Tuning a nanobody against the chaperone NapD

The target is the chaperone NapD from Thalassotalea, possibly just one domain of it: MNNVEYHVASFVAHVMPEDIDELSELINLQQGGQVHAVSEDGKIVFTIEASSHKAVDHLIAPIQIHKKVMSLSPVYHQYLNEQQAS

The starting nanobody, numbered sequentially along its chain, is: QVQLVESGGGVVQPGRSLRLSCAASGSISSIHTMGWYRQAPGKQRELVASIRTSDGSTNYADSVKGRFTISRDNSKNTMYLQMNSLKPEDTAVYYCYANVRRPLIGGFYRVTYYWGQGTQVTVSS

All structures and binding changes here are computed predictions, and none was measured in the lab.

The first mutant is Tyr97His, in the binder's CDR3, where the tyrosine hydrogen-bonds to the target's helical Glu25 and rests against it. Should this substitution be made, recognition of the target is predicted to stay about the same, so the starting design remains the parent. His97 has no steady contact, and the binder's His32 loses its hydrogen bond to target Asp21. Neither bond seems essential here.

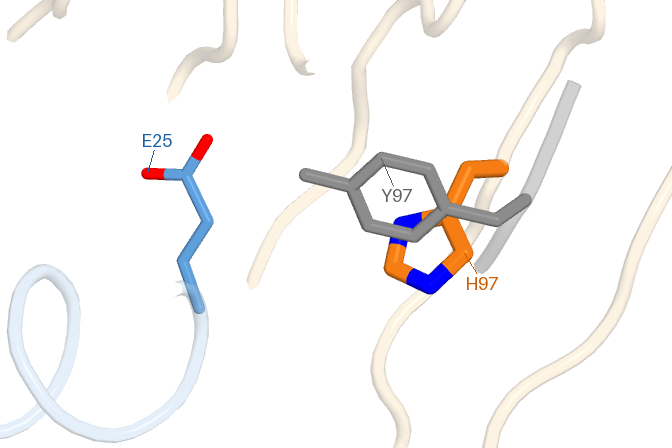
Tyr97His beside target Glu25, with the old side chain in gray, the new one in orange and target residues in blue. Here and below, any dashes link polar atoms that lie close in one sampled model; the text follows the consensus of the predictions, so the two can differ.

Tyr113Leu replaces a CDR3 tyrosine that hydrogen-bonds to target Glu25 and Asn28 and lies against the latter. Predicted affinity improves, and this mutant becomes the parent. Leucine gives up both bonds but stays against Asn28. Meanwhile the binder's Ser50 picks up a hydrogen bond to Glu25, and its Tyr97 stops packing there. A compact, nonpolar side chain may simply fit better beside this helix.

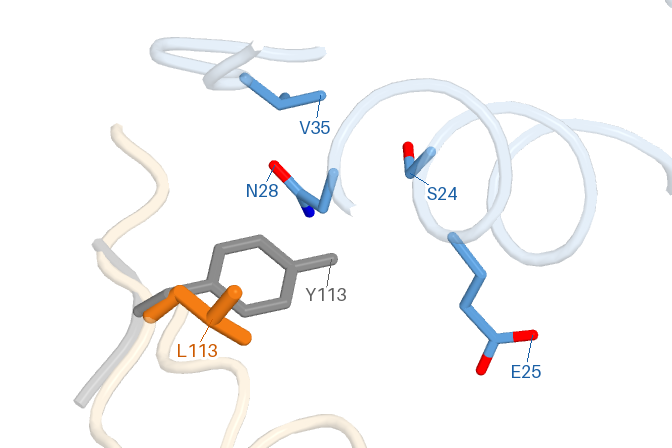
Tyr113Leu with target Ser24, Glu25, Asn28 and Val35.

Phe108Glu and Tyr109Leu come together in CDR3. Phe108 sits on the target's strand residues Val38 and Ser39, while Tyr109 pairs its backbone with Val38 and both touches and hydrogen-bonds to Glu40 in the adjoining loop. The way I read the prediction, the pair is a large loss for binding, and the parent stays. The mutant cannot be placed reliably on the target, so there are no new contacts to interpret. Removing two neighboring rings may be too much, but the blame cannot be divided.

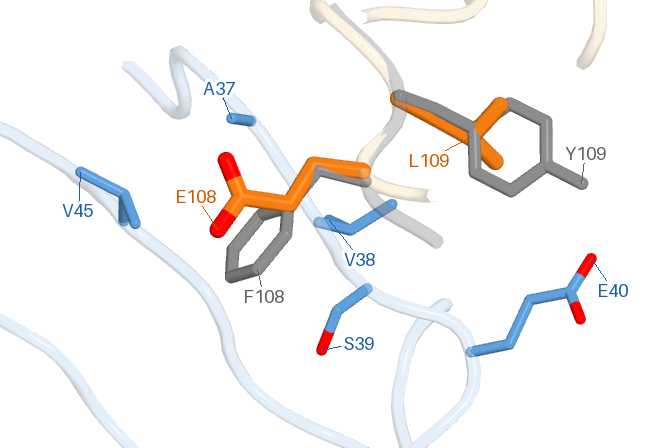
Phe108Glu and Tyr109Leu with target Ala37, Val38, Ser39, Glu40 and Val45.

Phe108Trp changes that same phenylalanine on target Val38 and Ser39. Provided the tryptophan is present, the binder's hold is expected to tighten, and the substitution is carried forward. The larger ring also covers target Ala37, Lys43 and Val45, and the binder's Tyr109 now leans on Val38. The likely benefit is that a broad, flat side chain buries more of this largely nonpolar strand surface.

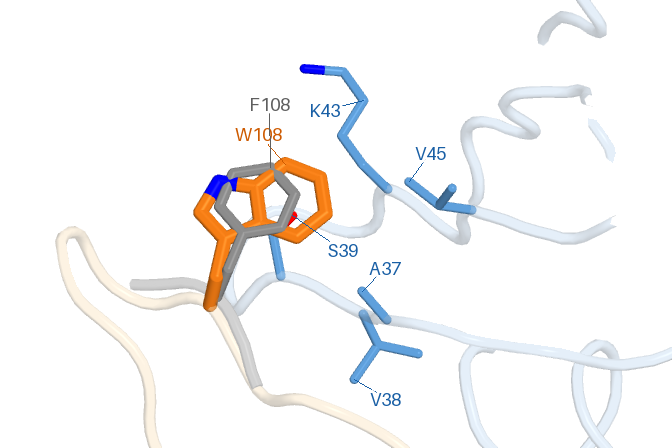
Phe108Trp with target Ala37, Val38, Ser39, Lys43 and Val45.

The next mutant combines Thr33Ile in CDR1 with Tyr97Arg. Thr33 only grazes target Asp21 and Glu25, and Tyr97 hydrogen-bonds to Glu25. It seems from the modelling that this variant binds more strongly, and it becomes the parent with both substitutions. Ile33 settles against Asp21, and Arg97 forms a salt bridge with Glu25.

Around them, the binder's His32 gains packing on Asp21, and its framework Tyr37 trades contact with target Leu29 for a hydrogen bond to Glu25. Binder Leu47 and Ser50 let go of Glu25. A positive charge plausibly suits this acidic helix, though neither substitution is tested alone.

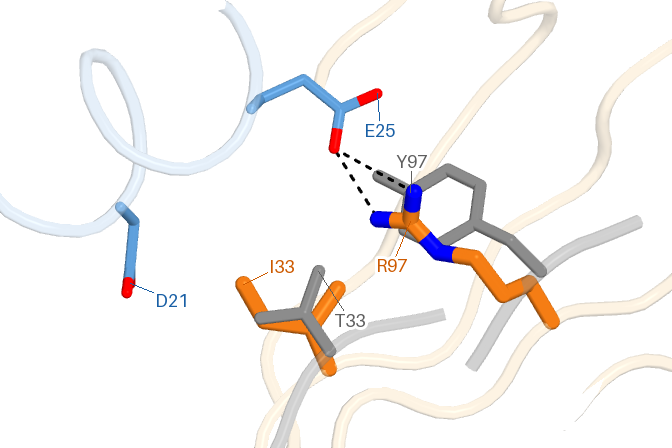
Thr33Ile and Tyr97Arg with target Asp21 and Glu25.

His32Tyr is paired with Trp108Val. The CDR1 histidine touches and hydrogen-bonds to target Asp21, and the tryptophan spans the strand patch from Ala37 to Val45. Should both be made, predicted recognition deteriorates sharply, so neither is kept. Tyr32 hardly reaches Asp21, and Val108 only skims Ala37, Val38 and Ser39. The binder's Tyr109 also loses its packing on Val38, although its Tyr37 regains Leu29. Valine is probably too small for the patch, but the histidine's loss may contribute.

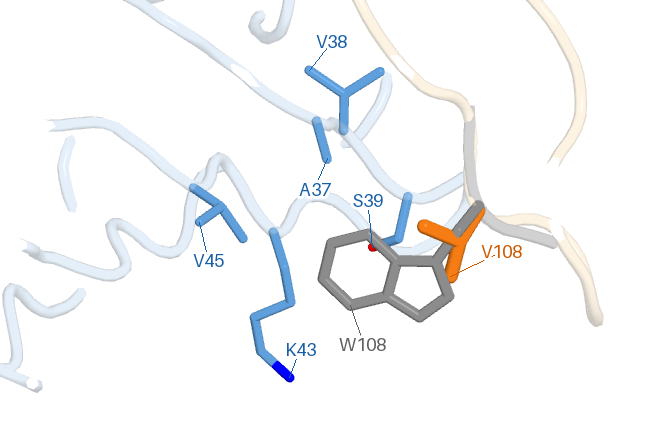
Trp108Val with target Ala37, Val38, Ser39, Lys43 and Val45.

Ile28Thr alters a CDR1 residue with no lasting target contact. Computed affinity shows no real departure from the parent, which is retained. Threonine makes no steady contact either, so the added hydroxyl presumably has nothing on the target to act on.

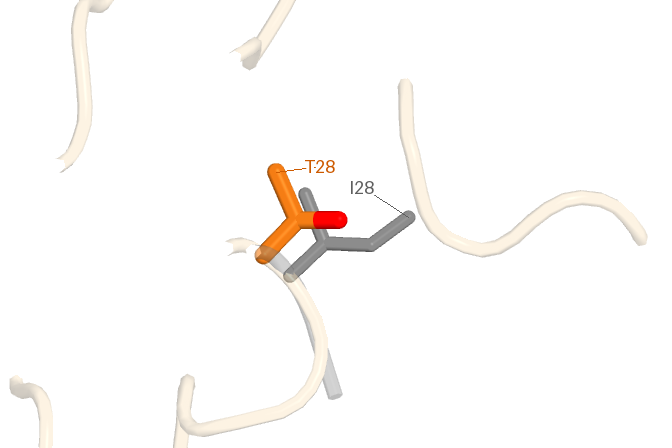
Ile28Thr, with no target residue near enough to draw.

Arg101Asp reverses the charge of a CDR3 residue that forms a salt bridge with target Asp21 and lies on Val38. As I read the prediction, this is a non-event for binding, and the parent stands. Asp101 loses the bridge and just brushes Val38, while binder Tyr37 picks up target Leu29. The bridge looks dispensable, perhaps because the binder's His32 and Arg52 also engage Asp21.

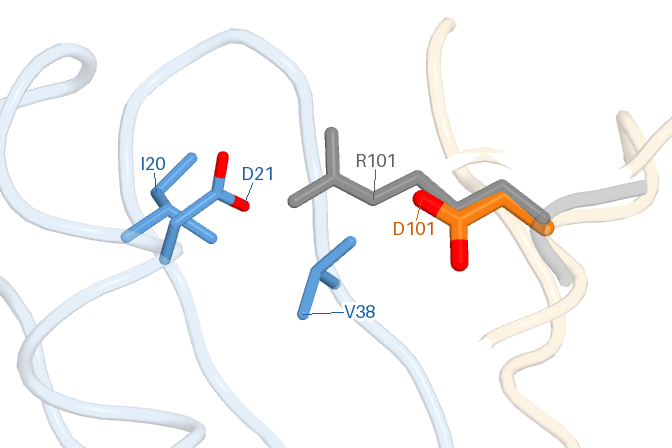
Arg101Asp with target Ile20, Asp21 and Val38.

Ser30Asn changes another CDR1 residue without a steady partner on the target. With asparagine present, the binder's grip is expected to hold about level, and the parent is unchanged. Asn30 finds no partner either, which suggests that this stretch of the loop lies outside the interface.

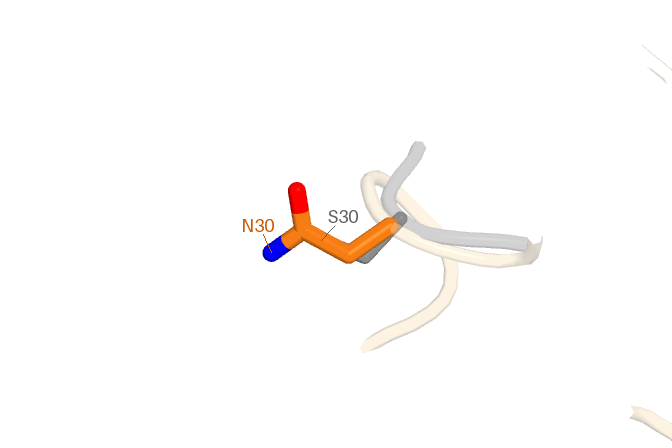
Ser30Asn, with no target residue near enough to draw.

Arg101Asn comes with Tyr109Ser. The arginine bridges to target Asp21 and touches Val38, while the tyrosine packs against Val38 and Glu40, bonding to the first by its backbone and also hydrogen-bonding to the second. This variant appears to bind about as strongly as the parent in the model, and is not adopted. Asn101 barely meets Val38, Ser109 keeps only the backbone bond, and binder Tyr37 gains target Leu29. The contacts do not explain why so much can go at so little cost.

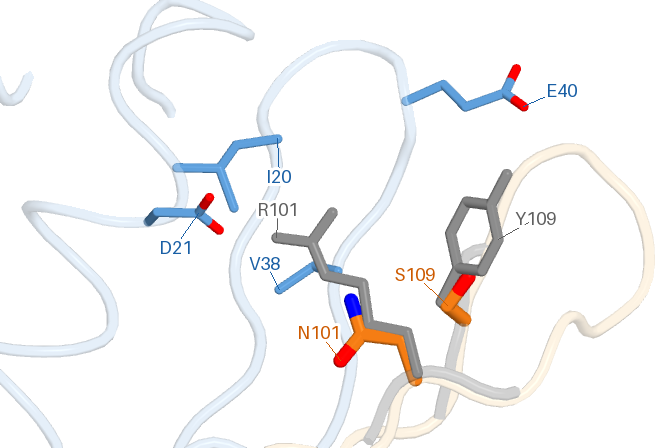
Arg101Asn and Tyr109Ser with target Ile20, Asp21, Val38 and Glu40.

Arg101Asn now appears with Leu113Gln, replacing the arginine on target Asp21 and Val38 and the leucine against Asn28. Should these be made, recognition is predicted to deteriorate, so the parent stays. Asn101 again only grazes Val38, and Gln113 swaps packing for a hydrogen bond to Asn28. Since other mutants tolerate losing Arg101, suspicion falls on glutamine, though it is not isolated. A bond that competes with water may be poor payment for lost packing.

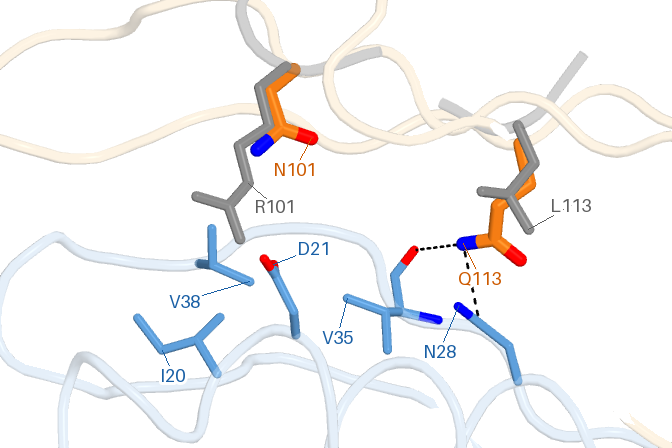
Arg101Asn and Leu113Gln with target Ile20, Asp21, Asn28, Val35 and Val38.

Trp108Glu, on its own, replaces the ring covering target Ala37, Val38, Ser39, Lys43 and Val45. Predicted affinity declines steeply, and the tryptophan stays. Glutamate makes only glancing contact with Val38 and Ser39, and forms no salt bridge with Lys43. A carboxylate is costly to strip of water and probably a poor cover for this surface, in line with the earlier double mutant containing Glu108.

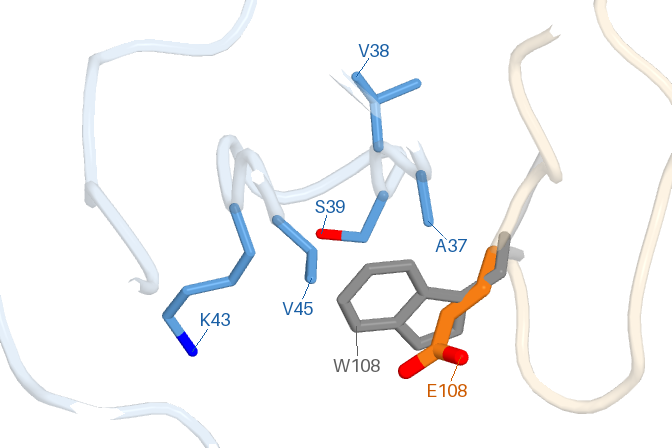
Trp108Glu with target Ala37, Val38, Ser39, Lys43 and Val45.

Tyr109Lys puts a positive charge in place of the ring lying on target Val38 and Glu40. To my eye the prediction shows a loss for binding, and the parent is kept. Lysine preserves the backbone bond to Val38 but makes no salt bridge with Glu40, so a nearby opposite charge is no guarantee of pairing. Lost ring contacts cannot be the whole explanation, since the serine double mutant lacks them too.

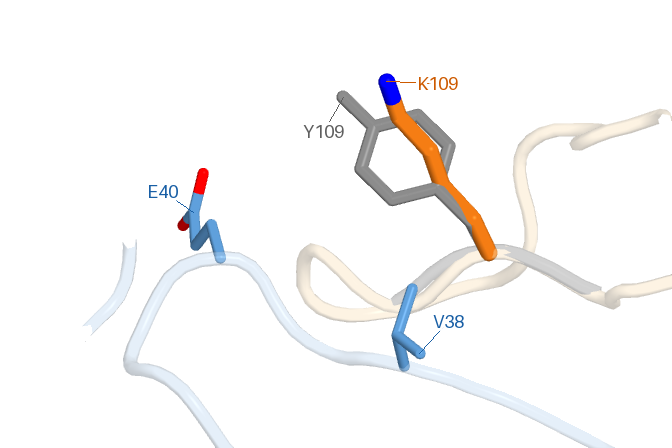
Tyr109Lys with target Val38 and Glu40.

Leu113His replaces the leucine resting on target Asn28. Provided histidine is present, the binder's hold is expected to loosen, so leucine stays. His113 leaves Asn28 to touch target Gln34 and hydrogen-bond to the backbone of Val35, while binder Leu47 gains contact with Leu29. Tyrosine, glutamine and histidine all make hydrogen bonds here and all appear in designs that trail leucine, suggesting a preference for plain nonpolar packing.

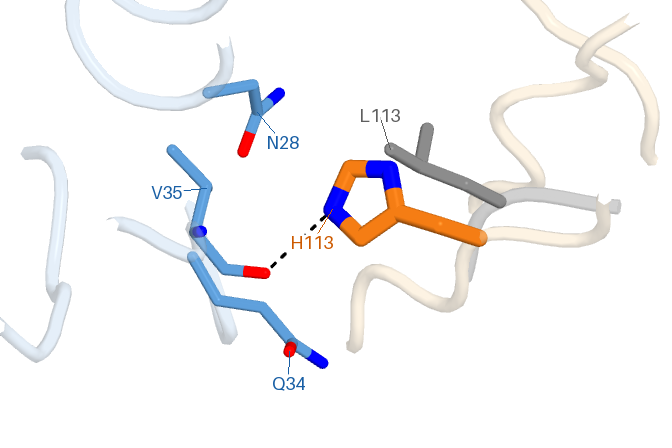
Leu113His with target Asn28, Gln34 and Val35.

Tyr109Ile exchanges the ring on target Val38 and Glu40 for a branched aliphatic side chain. The modelled variant seems to bind less strongly than the parent and is set aside. Isoleucine keeps both its backbone bond and its packing with Val38, but loses Glu40. The binder's Arg101 also comes off Val38, and its Val111 stops packing on target His36. Branching close to the backbone may disturb how the neighbors sit.

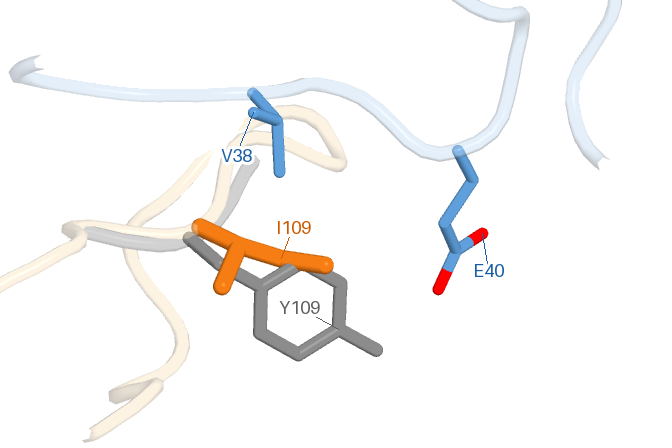
Tyr109Ile with target Val38 and Glu40.

Arg52Lys changes a CDR2 residue that forms a salt bridge with target Asp21. Should it be made, predicted recognition continues much as before, and the parent keeps its arginine. Lysine maintains the bridge and also rests against Asp21, so either positive side chain seems to serve.

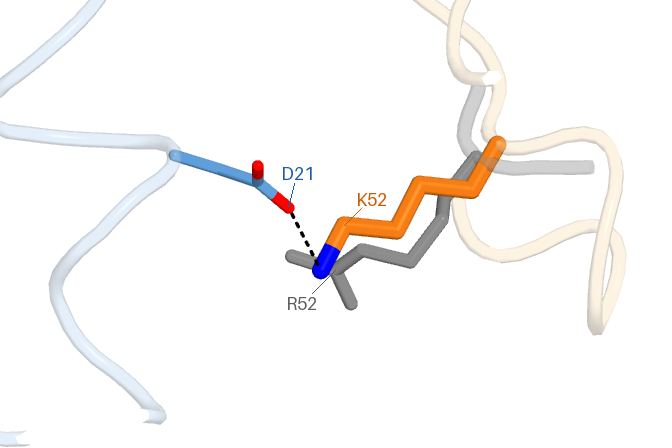
Arg52Lys with target Asp21.

Tyr109Val puts a smaller branched residue where the tyrosine meets target Val38 and Glu40. Computed affinity falls far below the parent's, and the substitution is dropped. Only the backbone bond to Val38 survives at this position, while binder Arg101 loses Val38 and Tyr37 gains target Leu29. Valine may share isoleucine's awkward branching without its packing. Still, the tolerated serine mutant has much the same contacts, so they do not account for the size of the drop.

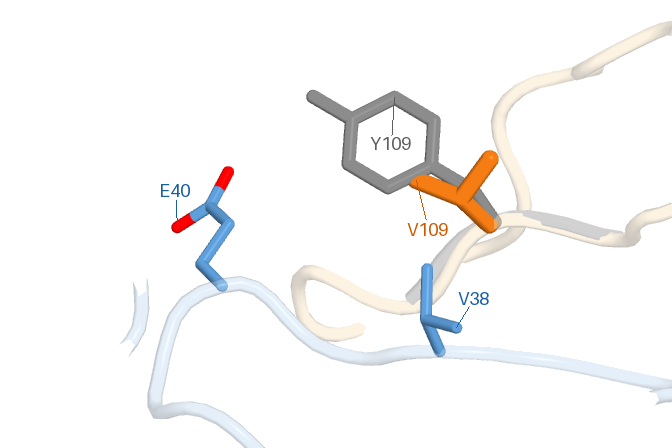
Tyr109Val with target Val38 and Glu40.

Tyr109Phe removes just the hydroxyl from the residue lying on target Val38 and hydrogen-bonding to Glu40. I read the predicted effect on binding as negligible, and the parent stays. Phenylalanine keeps its backbone bond and packing with Val38 but loses Glu40, which suggests that the Glu40 contacts add little.

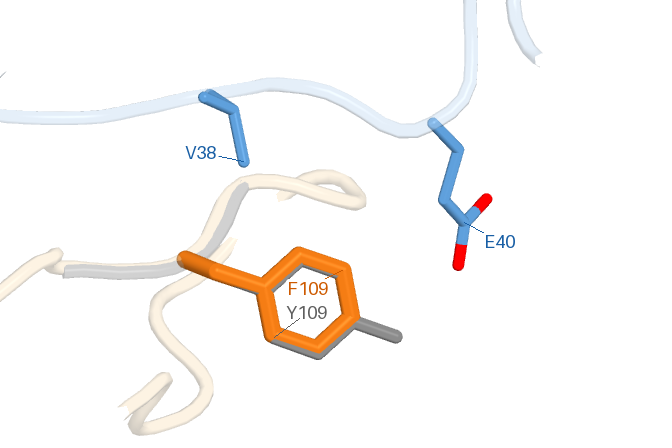
Tyr109Phe with target Val38 and Glu40.

The best design carries Thr33Ile, Tyr97Arg, Phe108Trp and Tyr113Leu. It is predicted to bind far better than the start, with a confidently modelled interface.

Its sequence is: QVQLVESGGGVVQPGRSLRLSCAASGSISSIHIMGWYRQAPGKQRELVASIRTSDGSTNYADSVKGRFTISRDNSKNTMYLQMNSLKPEDTAVYYCRANVRRPLIGGWYRVTLYWGQGTQVTVSS

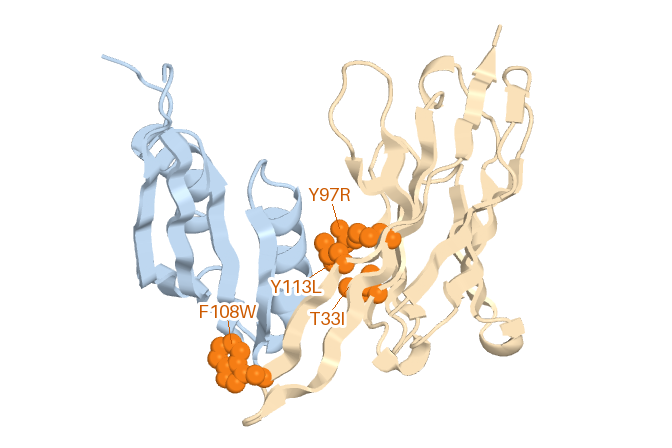
The final complex, with the target in pale blue, the binder in pale orange and the side chains that differ from the start as orange spheres.

The predictions favor a binder whose CDR3 runs along the target's strand, with backbone bonds from Gly107, Tyr109 and Val111 to target Glu40, Val38 and His36. The clearest preference is a large aromatic at binder position 108, best of all tryptophan among those tried, covering target Ala37, Val38, Ser39, Lys43 and Val45. Glutamate is one to avoid there, and probably valine too. Position 109 does well with tyrosine or phenylalanine and poorly with lysine, isoleucine and especially valine, while serine is tolerated alongside Arg101Asn.

On the target's helix, the predictions favor leucine at binder position 113 against Asn28, ahead of the hydrogen-bonding alternatives. They also favor Ile33 and Arg97 as a pair, packing on target Asp21 and bridging to Glu25, supported by binder His32, Tyr37 and a positive residue at 52. The binder's Arg101 bridge appears optional, and the changes at its positions 28 and 30 make little difference. Extra hydrogen bonds or charges are not expected to help where they displace good nonpolar packing.